# Side-Chain Swaps in a Nanobody Against a DUF5318 Protein

The target is a DUF5318 domain-containing protein from Actinomycetota, possibly a single domain of it: MSGDFSRSGNTSELASIDYLLAKKSLLREYKAGQIAKHELCDAHPDLIRAAKSIGMPSGELCEVCGSGDIVHVSYAFGPKLPSHGRCISGSDELARLRATVSQFTCYVVEVCPECHWNHLVRQF

The starting nanobody is: QVQLQESGGGLVQPGGSLRLSCAASGDISNLYAMGWYRQSPGKQRELVATISNDGSTKHVYSVKGRFTISRENAKNAWYLQMNSLKPEDTGVYYCHARFLFNLRSWGQGTQVTVSS

Here is the predicted structure of the unmutated complex.
Amino acid sequence: MSGDFSRSGNTSELASIDYLLAKKSLLREYKAGQIAKHELCDAHPDLIRAAKSIGMPSGELCEVCGSGDIVHVSYAFGPKLPSHGRCISGSDELARLRATVSQFTCYVVEVCPECHWNHLVRQF
Amino acid sequence: QVQLQESGGGLVQPGGSLRLSCAASGDISNLYAMGWYRQSPGKQRELVATISNDGSTKHVYSVKGRFTISRENAKNAWYLQMNSLKPEDTGVYYCHARFLFNLRSWGQGTQVTVSS
């Protein structure tokens, strides 16, 4: 909370951290042959299952395999949440979580369900 | 953002020992593996050793029995003990952190020179 006059409770625009530059840097290393594909395409099976069942389309193709459709999956982490994170299926669940859990961080992860590439997109 | 700082490099004679240190600053709660890499002149950077969050380690064949990676949890610090050093071990050594969701952080590197 900043001193702004209007607060809607949406903290994603005020406190979020974007990881696009980190992702592009990692992909440059891969394309230069400095990192193997299997080191990048290491999404946990639970993450892959979440991506296939509730992944939100991004409209972008996977830069690693060239054919998979990238989706976004969100996880909440915090003291009163499971240690492996709580998968968030939509904005209604996020709103309920904000109302009932005082401290958490939401991670938005991009996933290729085909080749299992994954990377953090942002957190808030 | 996590920042990594290496120390402990230097010039050493063949057969000597060095201990490299990597200190992490920032939030390491989602860290799942640390590694040491090295880059010799004119070569690509190569993996030397890794230690996973569960404490399991792997070392490349060329350093097995001579180098040991370890972790000191209380200080957020990692080490590479290098014994029986050879001229071919010469290079810049980098600490490398792997976090959930392919986030990675590299240190700036520390020079190790093994010369007779």

The target site spans helices (Leu26, Glu39, Leu40, Leu47), strands (Phe77, Tyr107, Val109, Trp117 through Leu120) and loops (Tyr19, Ile35, Asp42). Nanobody numbering is sequential, with positions 28–32 in CDR1 and 98–104 in CDR3.

All structures and effects here are computed, not measured. Each variant is compared with the parent, the best design up to that point.

## 1. Positions 102 and 103

Binder Asn102 hydrogen-bonds to the target backbone at Leu40 and Asn118, while binder Leu103 rests against target Tyr19 and Leu120. What follows from swapping both to Tyr?

The variant is predicted to bind more weakly. Tyr103 keeps those neighbors, but the nanobody shifts, Tyr102 moves to target His44 and Leu47, and binder Phe101 loses its backbone bond to target Leu120. A ring may not fit where Asn sat.

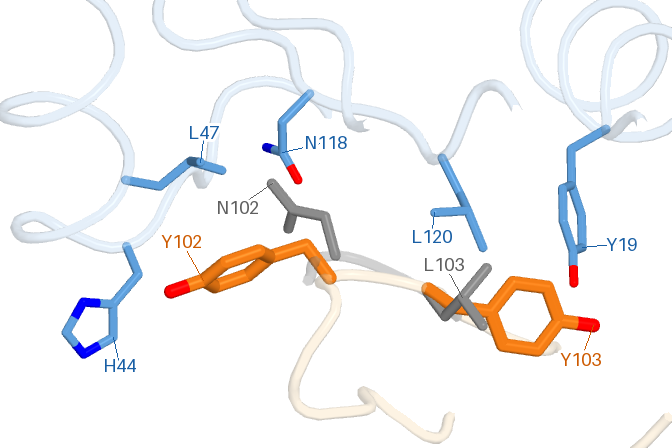
Asn102 to Tyr and Leu103 to Tyr near target Tyr19, His44 and Leu120, with the old binder overlaid on the new pose (old side chains gray, new orange, target blue). These views use one predicted model apiece and draw its polar contacts as dashes; the text follows the consensus of the predictions, so the two can differ.

## 2. Positions 98 and 102

Binder Arg98 forms a salt bridge with target Asp42 and bonds to target Glu39's backbone; Asn102 also touches target Leu26 and His119. How do Arg98 to Tyr and Asn102 to Met fare?

The pair is computed to be unfavorable. The nanobody docks differently, with Tyr98 against target His44 and Met102 against target Tyr19, Ala22 and His119. These contacts apparently cannot replace the lost polar bonds.

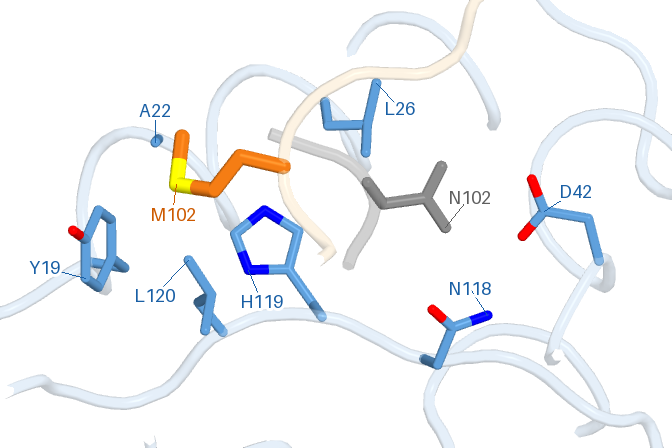
Asn102 to Met, with target Tyr19, Ala22 and His119.

## 3. Positions 32 and 100

Binder Tyr32 grazes target Asp42, and Leu100 contacts target Phe77. What do Tyr32 to Gln and Leu100 to Ile do?

Predicted affinity is essentially unchanged, so the parent stays. Gln32 has no lasting partner, while Ile100 touches target Phe77 and Tyr107, plausibly doing much the same hydrophobic job as Leu.

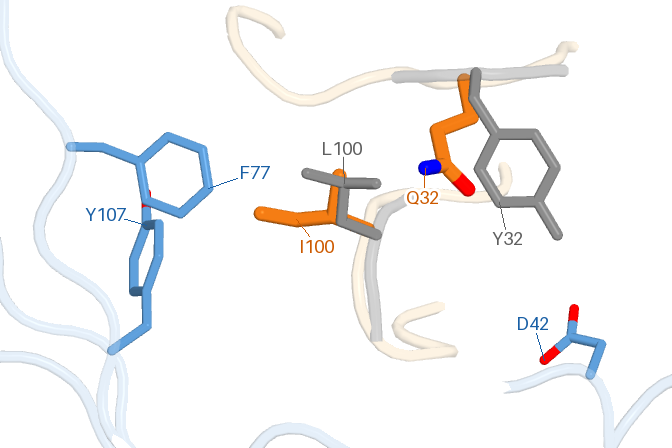
Leu100 to Ile and Tyr32 to Gln, with target Asp42, Phe77 and Tyr107.

## 4. Positions 98 and 101

Binder Arg98 holds target Glu39 and Asp42, while Phe101 lies among target Leu47, Tyr107, Val109, His119 and Leu120. What about Arg98 to Lys with Phe101 to Trp?

These swaps are expected to enhance affinity, and the variant becomes the parent. Lys98 preserves both polar interactions. Trp101 keeps the backbone bond and trades target Leu47 for Phe77. Its larger ring may fill this hydrophobic patch better, though neither swap is tested alone.

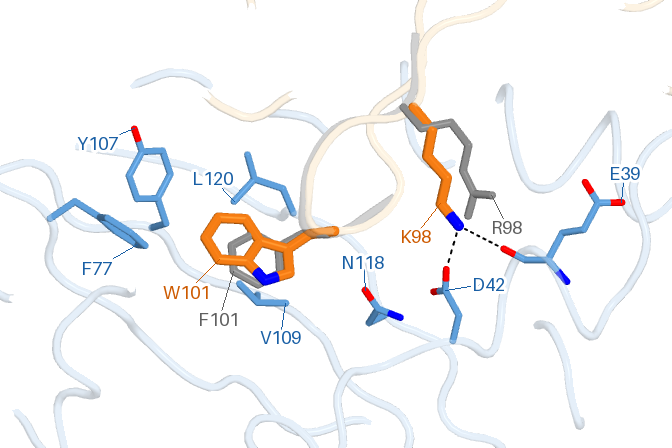
Phe101 to Trp and Arg98 to Lys, with target Asp42, Phe77, Tyr107 and Leu120.

## 5. Positions 101 and 104

Binder Trp101 covers that patch, and Arg104 leans on target Leu26. What happens with Trp101 to Thr and Arg104 to Glu?

Much weaker binding is predicted. No reliable arrangement emerges, so reasons are tentative: Thr offers little hydrophobic surface, and Glu may be repelled by target Glu39.

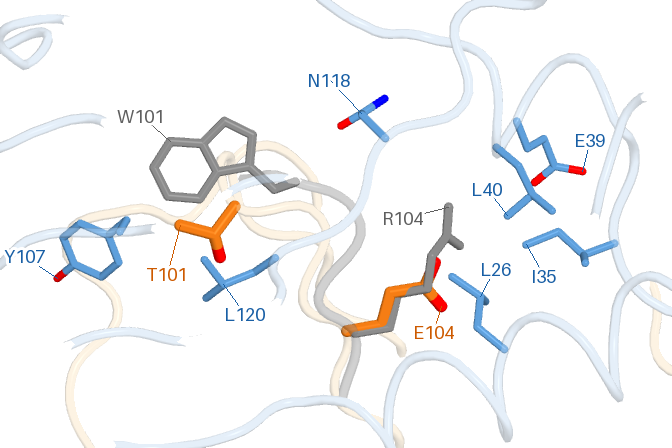
Trp101 to Thr and Arg104 to Glu, overlaid on the earlier pose near target Leu26, Glu39 and Tyr107.

## 6. Positions 29 and 32

Neither binder Ser29 nor Tyr32 consistently touches the target in this parent. Do Ser29 to Trp and Tyr32 to Leu matter?

The variant is predicted to bind more tightly and is the new parent. Trp29 reaches target Phe77 and Tyr107, while Leu32 only brushes target Asp42. The added aromatic contact is the likelier explanation.

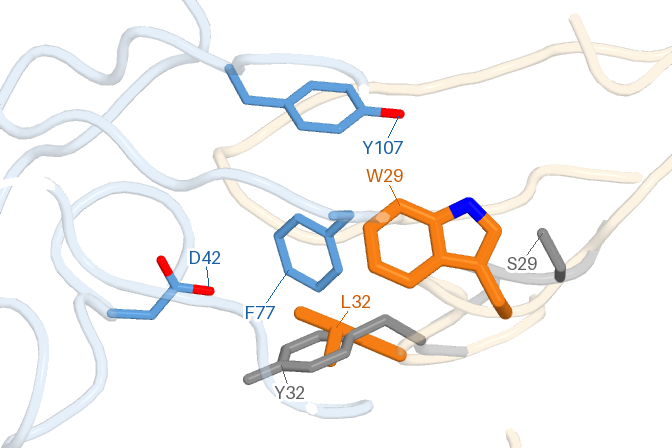
Ser29 to Trp and Tyr32 to Leu, with target Asp42, Phe77 and Tyr107.

## 7. Positions 29 and 101

Binder Trp29 and Trp101 both contact target Phe77 and Tyr107. What comes of Trp29 to Thr and Trp101 to Phe?

The combination is expected to reduce affinity. Phe101 retains Trp's partners and adds target Leu47, but Thr29 loses contact. Less aromatic coverage probably accounts for the decline.

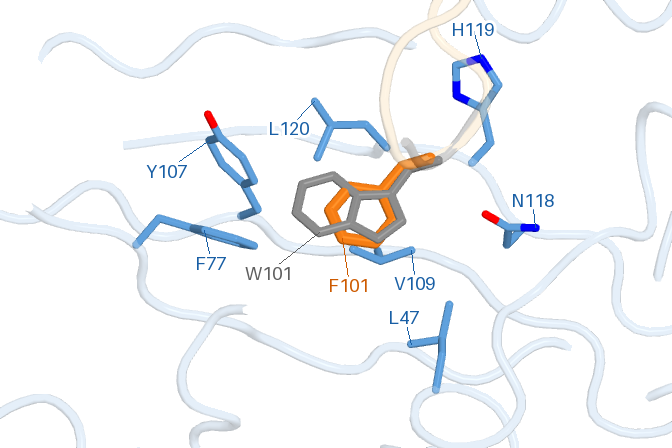
Trp101 to Phe, with target Leu47, Phe77, Tyr107 and Leu120.

## 8. Positions 103 and 104

Binder Leu103 touches target Tyr19 and Leu120, and Arg104 touches target Leu26. How do Leu103 to Thr and Arg104 to Tyr compare?

They are computed to be unfavorable. Thr103 keeps both neighbors, but Tyr104 finds no stable partner, and binder Lys98 loses its bonds to target Glu39 and Asp42. The disturbance seems to spread along the loop.

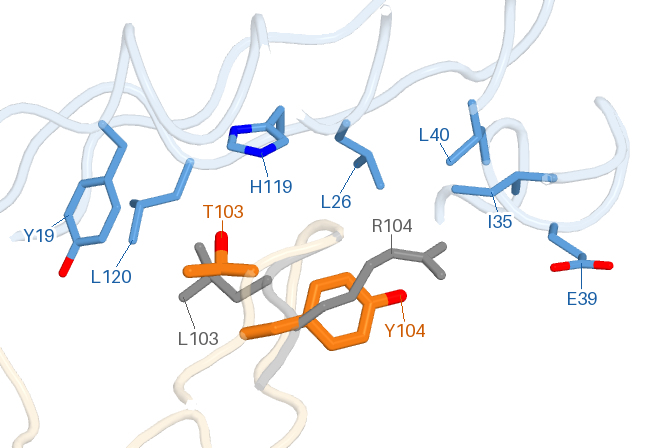
Leu103 to Thr and Arg104 to Tyr, with target Tyr19, Leu26 and Leu120.

## 9. Positions 32 and 104

Binder Leu32 skims target Asp42, while Arg104 lies against target Leu26. What is the effect of Leu32 to Asn with Arg104 to Lys?

A large drop in affinity is predicted. Asn32 is out of contact, and Lys104 scarcely reaches target Leu26. Charge alone may not substitute for Arg's longer, flat-ended side chain, although the contacts hardly explain so large an effect.

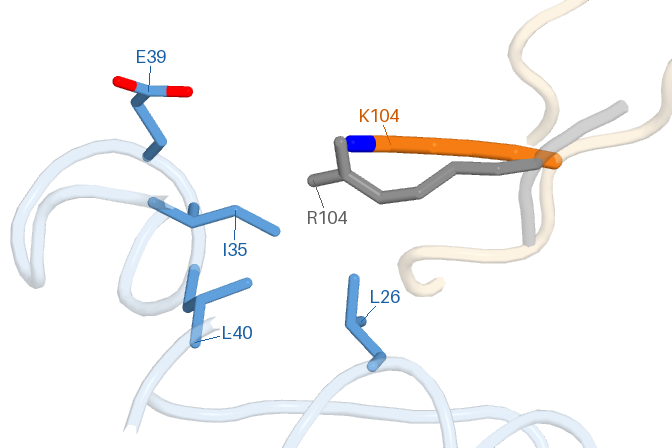
Arg104 to Lys, with target Leu26, Ile35, Glu39 and Leu40.

## 10. Positions 28 and 30

Binder Ile28 and Asn30 have no persistent target partners in this parent. What do Ile28 to Leu and Asn30 to Gly bring?

Tighter binding is predicted, making this variant the parent. Neither new residue engages the target, and binder Lys98 loses its bond to target Glu39's backbone. The contacts do not explain the gain; Gly might ease the conformation of CDR1.

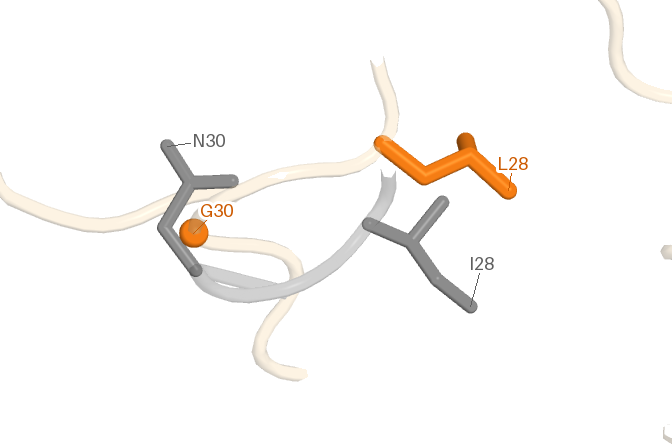
Asn30 to Gly and Ile28 to Leu, with no target residue near enough to show.

## 11. Positions 101 and 102

Binder Trp101 occupies the hydrophobic patch, and Asn102 bonds to the target backbone at Leu40 and Asn118. What results from Trp101 to Phe and Asn102 to Gly?

The swaps are expected to reduce affinity. Phe101 stays on the patch, but Gly102 only glances off target Leu26, Asn118 and His119. Losing the amide's hydrogen bonds is a likely cost.

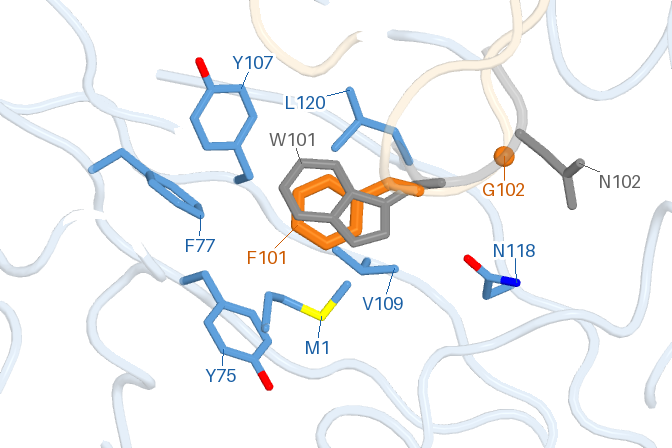
Trp101 to Phe and Asn102 to Gly, with target Phe77, Tyr107, Asn118 and Leu120.

## 12. Positions 98 and 102

Binder Lys98 pairs with target Asp42, and Asn102 nestles among target Leu26, Leu40 and His119. How do Lys98 to Asn and Asn102 to Phe perform?

The variant is predicted to bind far more weakly. The salt bridge disappears, the nanobody repositions, and Phe102 lands on target Tyr107, Val109 and Leu120. Binder Trp101 loses its backbone bond, suggesting that the loop is out of register.

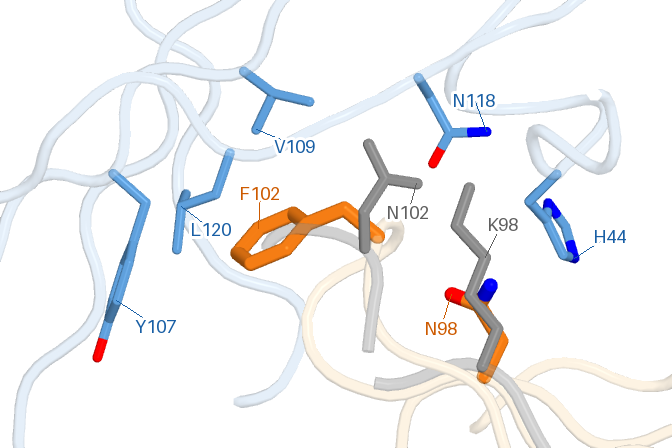
Asn102 to Phe and Lys98 to Asn near target Tyr107, Val109 and Leu120, with the old binder overlaid on the new pose.

## 13. Positions 98 and 103

Binder Lys98 bridges to target Asp42, and Leu103 meets target Tyr19 and Leu120. What about Lys98 to Arg with Leu103 to Glu?

This pair is computed to be strongly unfavorable, although both positions keep their partners. Placing Glu's charge against hydrophobic side chains is the more plausible penalty, since Arg preserves the salt bridge.

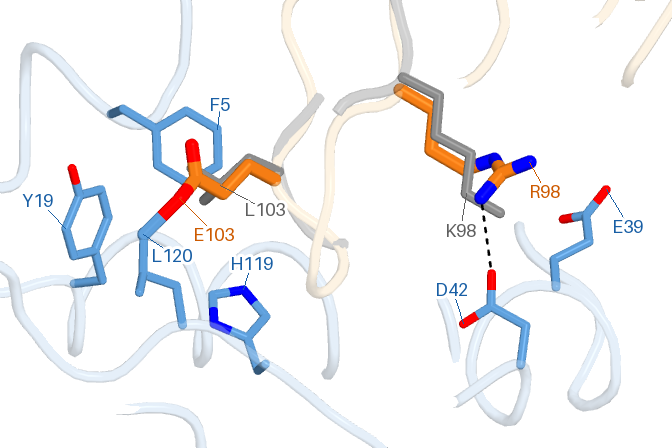
Leu103 to Glu and Lys98 to Arg, with target Tyr19, Asp42 and Leu120.

## 14. Positions 102 and 104

Binder Asn102 bonds to the target backbone at Leu40 and Asn118, and in this parent Arg104 does so at Glu39. What do Asn102 to Val and Arg104 to Ser do?

They are expected to reduce affinity sharply, and the complex cannot be modelled with confidence. Presumably Val, being nonpolar, and Ser, being short, cannot maintain those bonds.

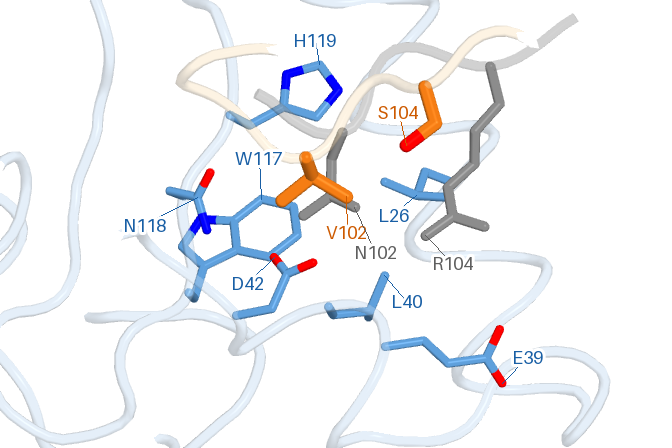
Asn102 to Val and Arg104 to Ser, with target Leu26, Glu39, Leu40 and Asn118.

## 15. Positions 103 and 104

Binder Leu103 contacts target Tyr19 and Leu120; Arg104 contacts target Leu26 and Glu39. How do Leu103 to Ile and Arg104 to Lys fare?

Predicted binding is much weaker. The nanobody moves, Ile103 loses target Tyr19, and Lys104 merely grazes target Glu39. Side-chain shape seems to matter even when chemistry is conserved.

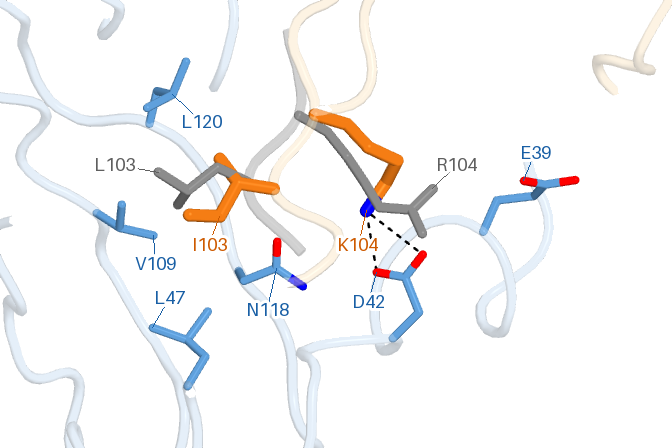
Leu103 to Ile and Arg104 to Lys near target Glu39 and Leu120, with the old binder overlaid on the new pose.

## 16. Positions 103 and 104

With those same parent contacts, what follows from binder Leu103 to Val and Arg104 to Gly?

The result is computed to be highly unfavorable. Val103 keeps both neighbors, but Gly104 only brushes target His119. The nanobody slides, breaking binder Trp101's backbone bond, perhaps because Arg normally steadies the loop.

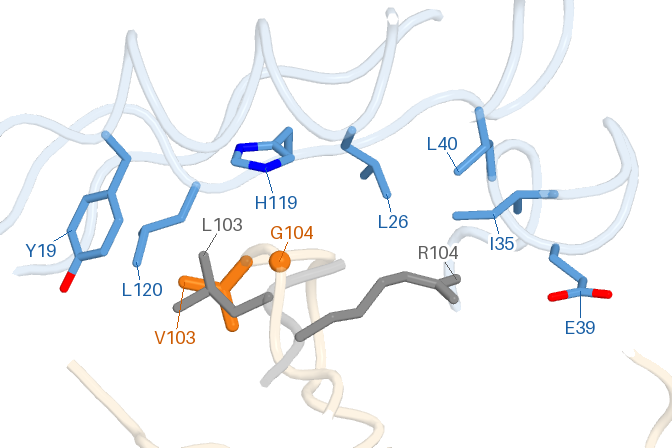
Leu103 to Val and Arg104 to Gly, with target Tyr19, Leu26, His119 and Leu120.

## What the target wants

Variant 10 is the best overall, with a confidently modelled interface and much tighter predicted binding than the start. It carries Leu28, Trp29, Gly30, Leu32, Lys98 and Trp101.

Its sequence is: QVQLQESGGGLVQPGGSLRLSCAASGDLWGLLAMGWYRQSPGKQRELVATISNDGSTKHVYSVKGRFTISRENAKNAWYLQMNSLKPEDTGVYYCHAKFLWNLRSWGQGTQVTVSS

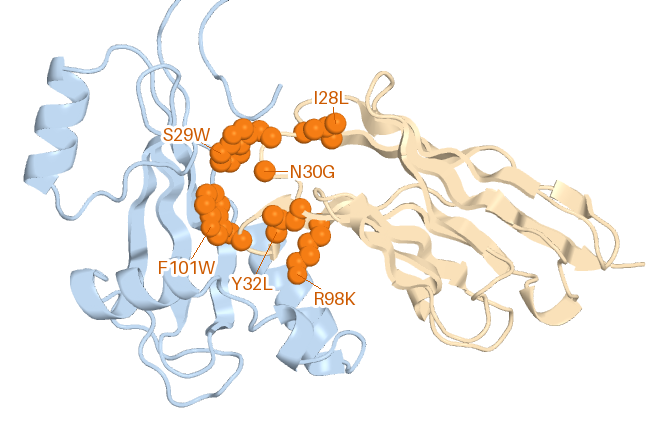
The final complex, with the target pale blue, the binder pale orange and side chains differing from the start as orange spheres.

Because swaps come in pairs, individual preferences are inferences. The predictions favor large aromatics, here Trp, at binder positions 29 and 101 to cover target Phe77 and Tyr107, with 101 also bonding backbone to backbone with target Leu120. They favor a positive charge at binder 98 for target Asp42, and the compact amide of binder Asn102 for the target backbone at Leu40 and Asn118. Binder Leu103 suits target Tyr19 and Leu120, while binder Arg104 spans target Leu26 and Glu39.

The predictions argue against shrinking the aromatics, neutralizing position 98 or putting acids at 103 or 104. Every variant that alters binder Asn102, Leu103 or Arg104 is predicted to bind more weakly, even with conservative swaps.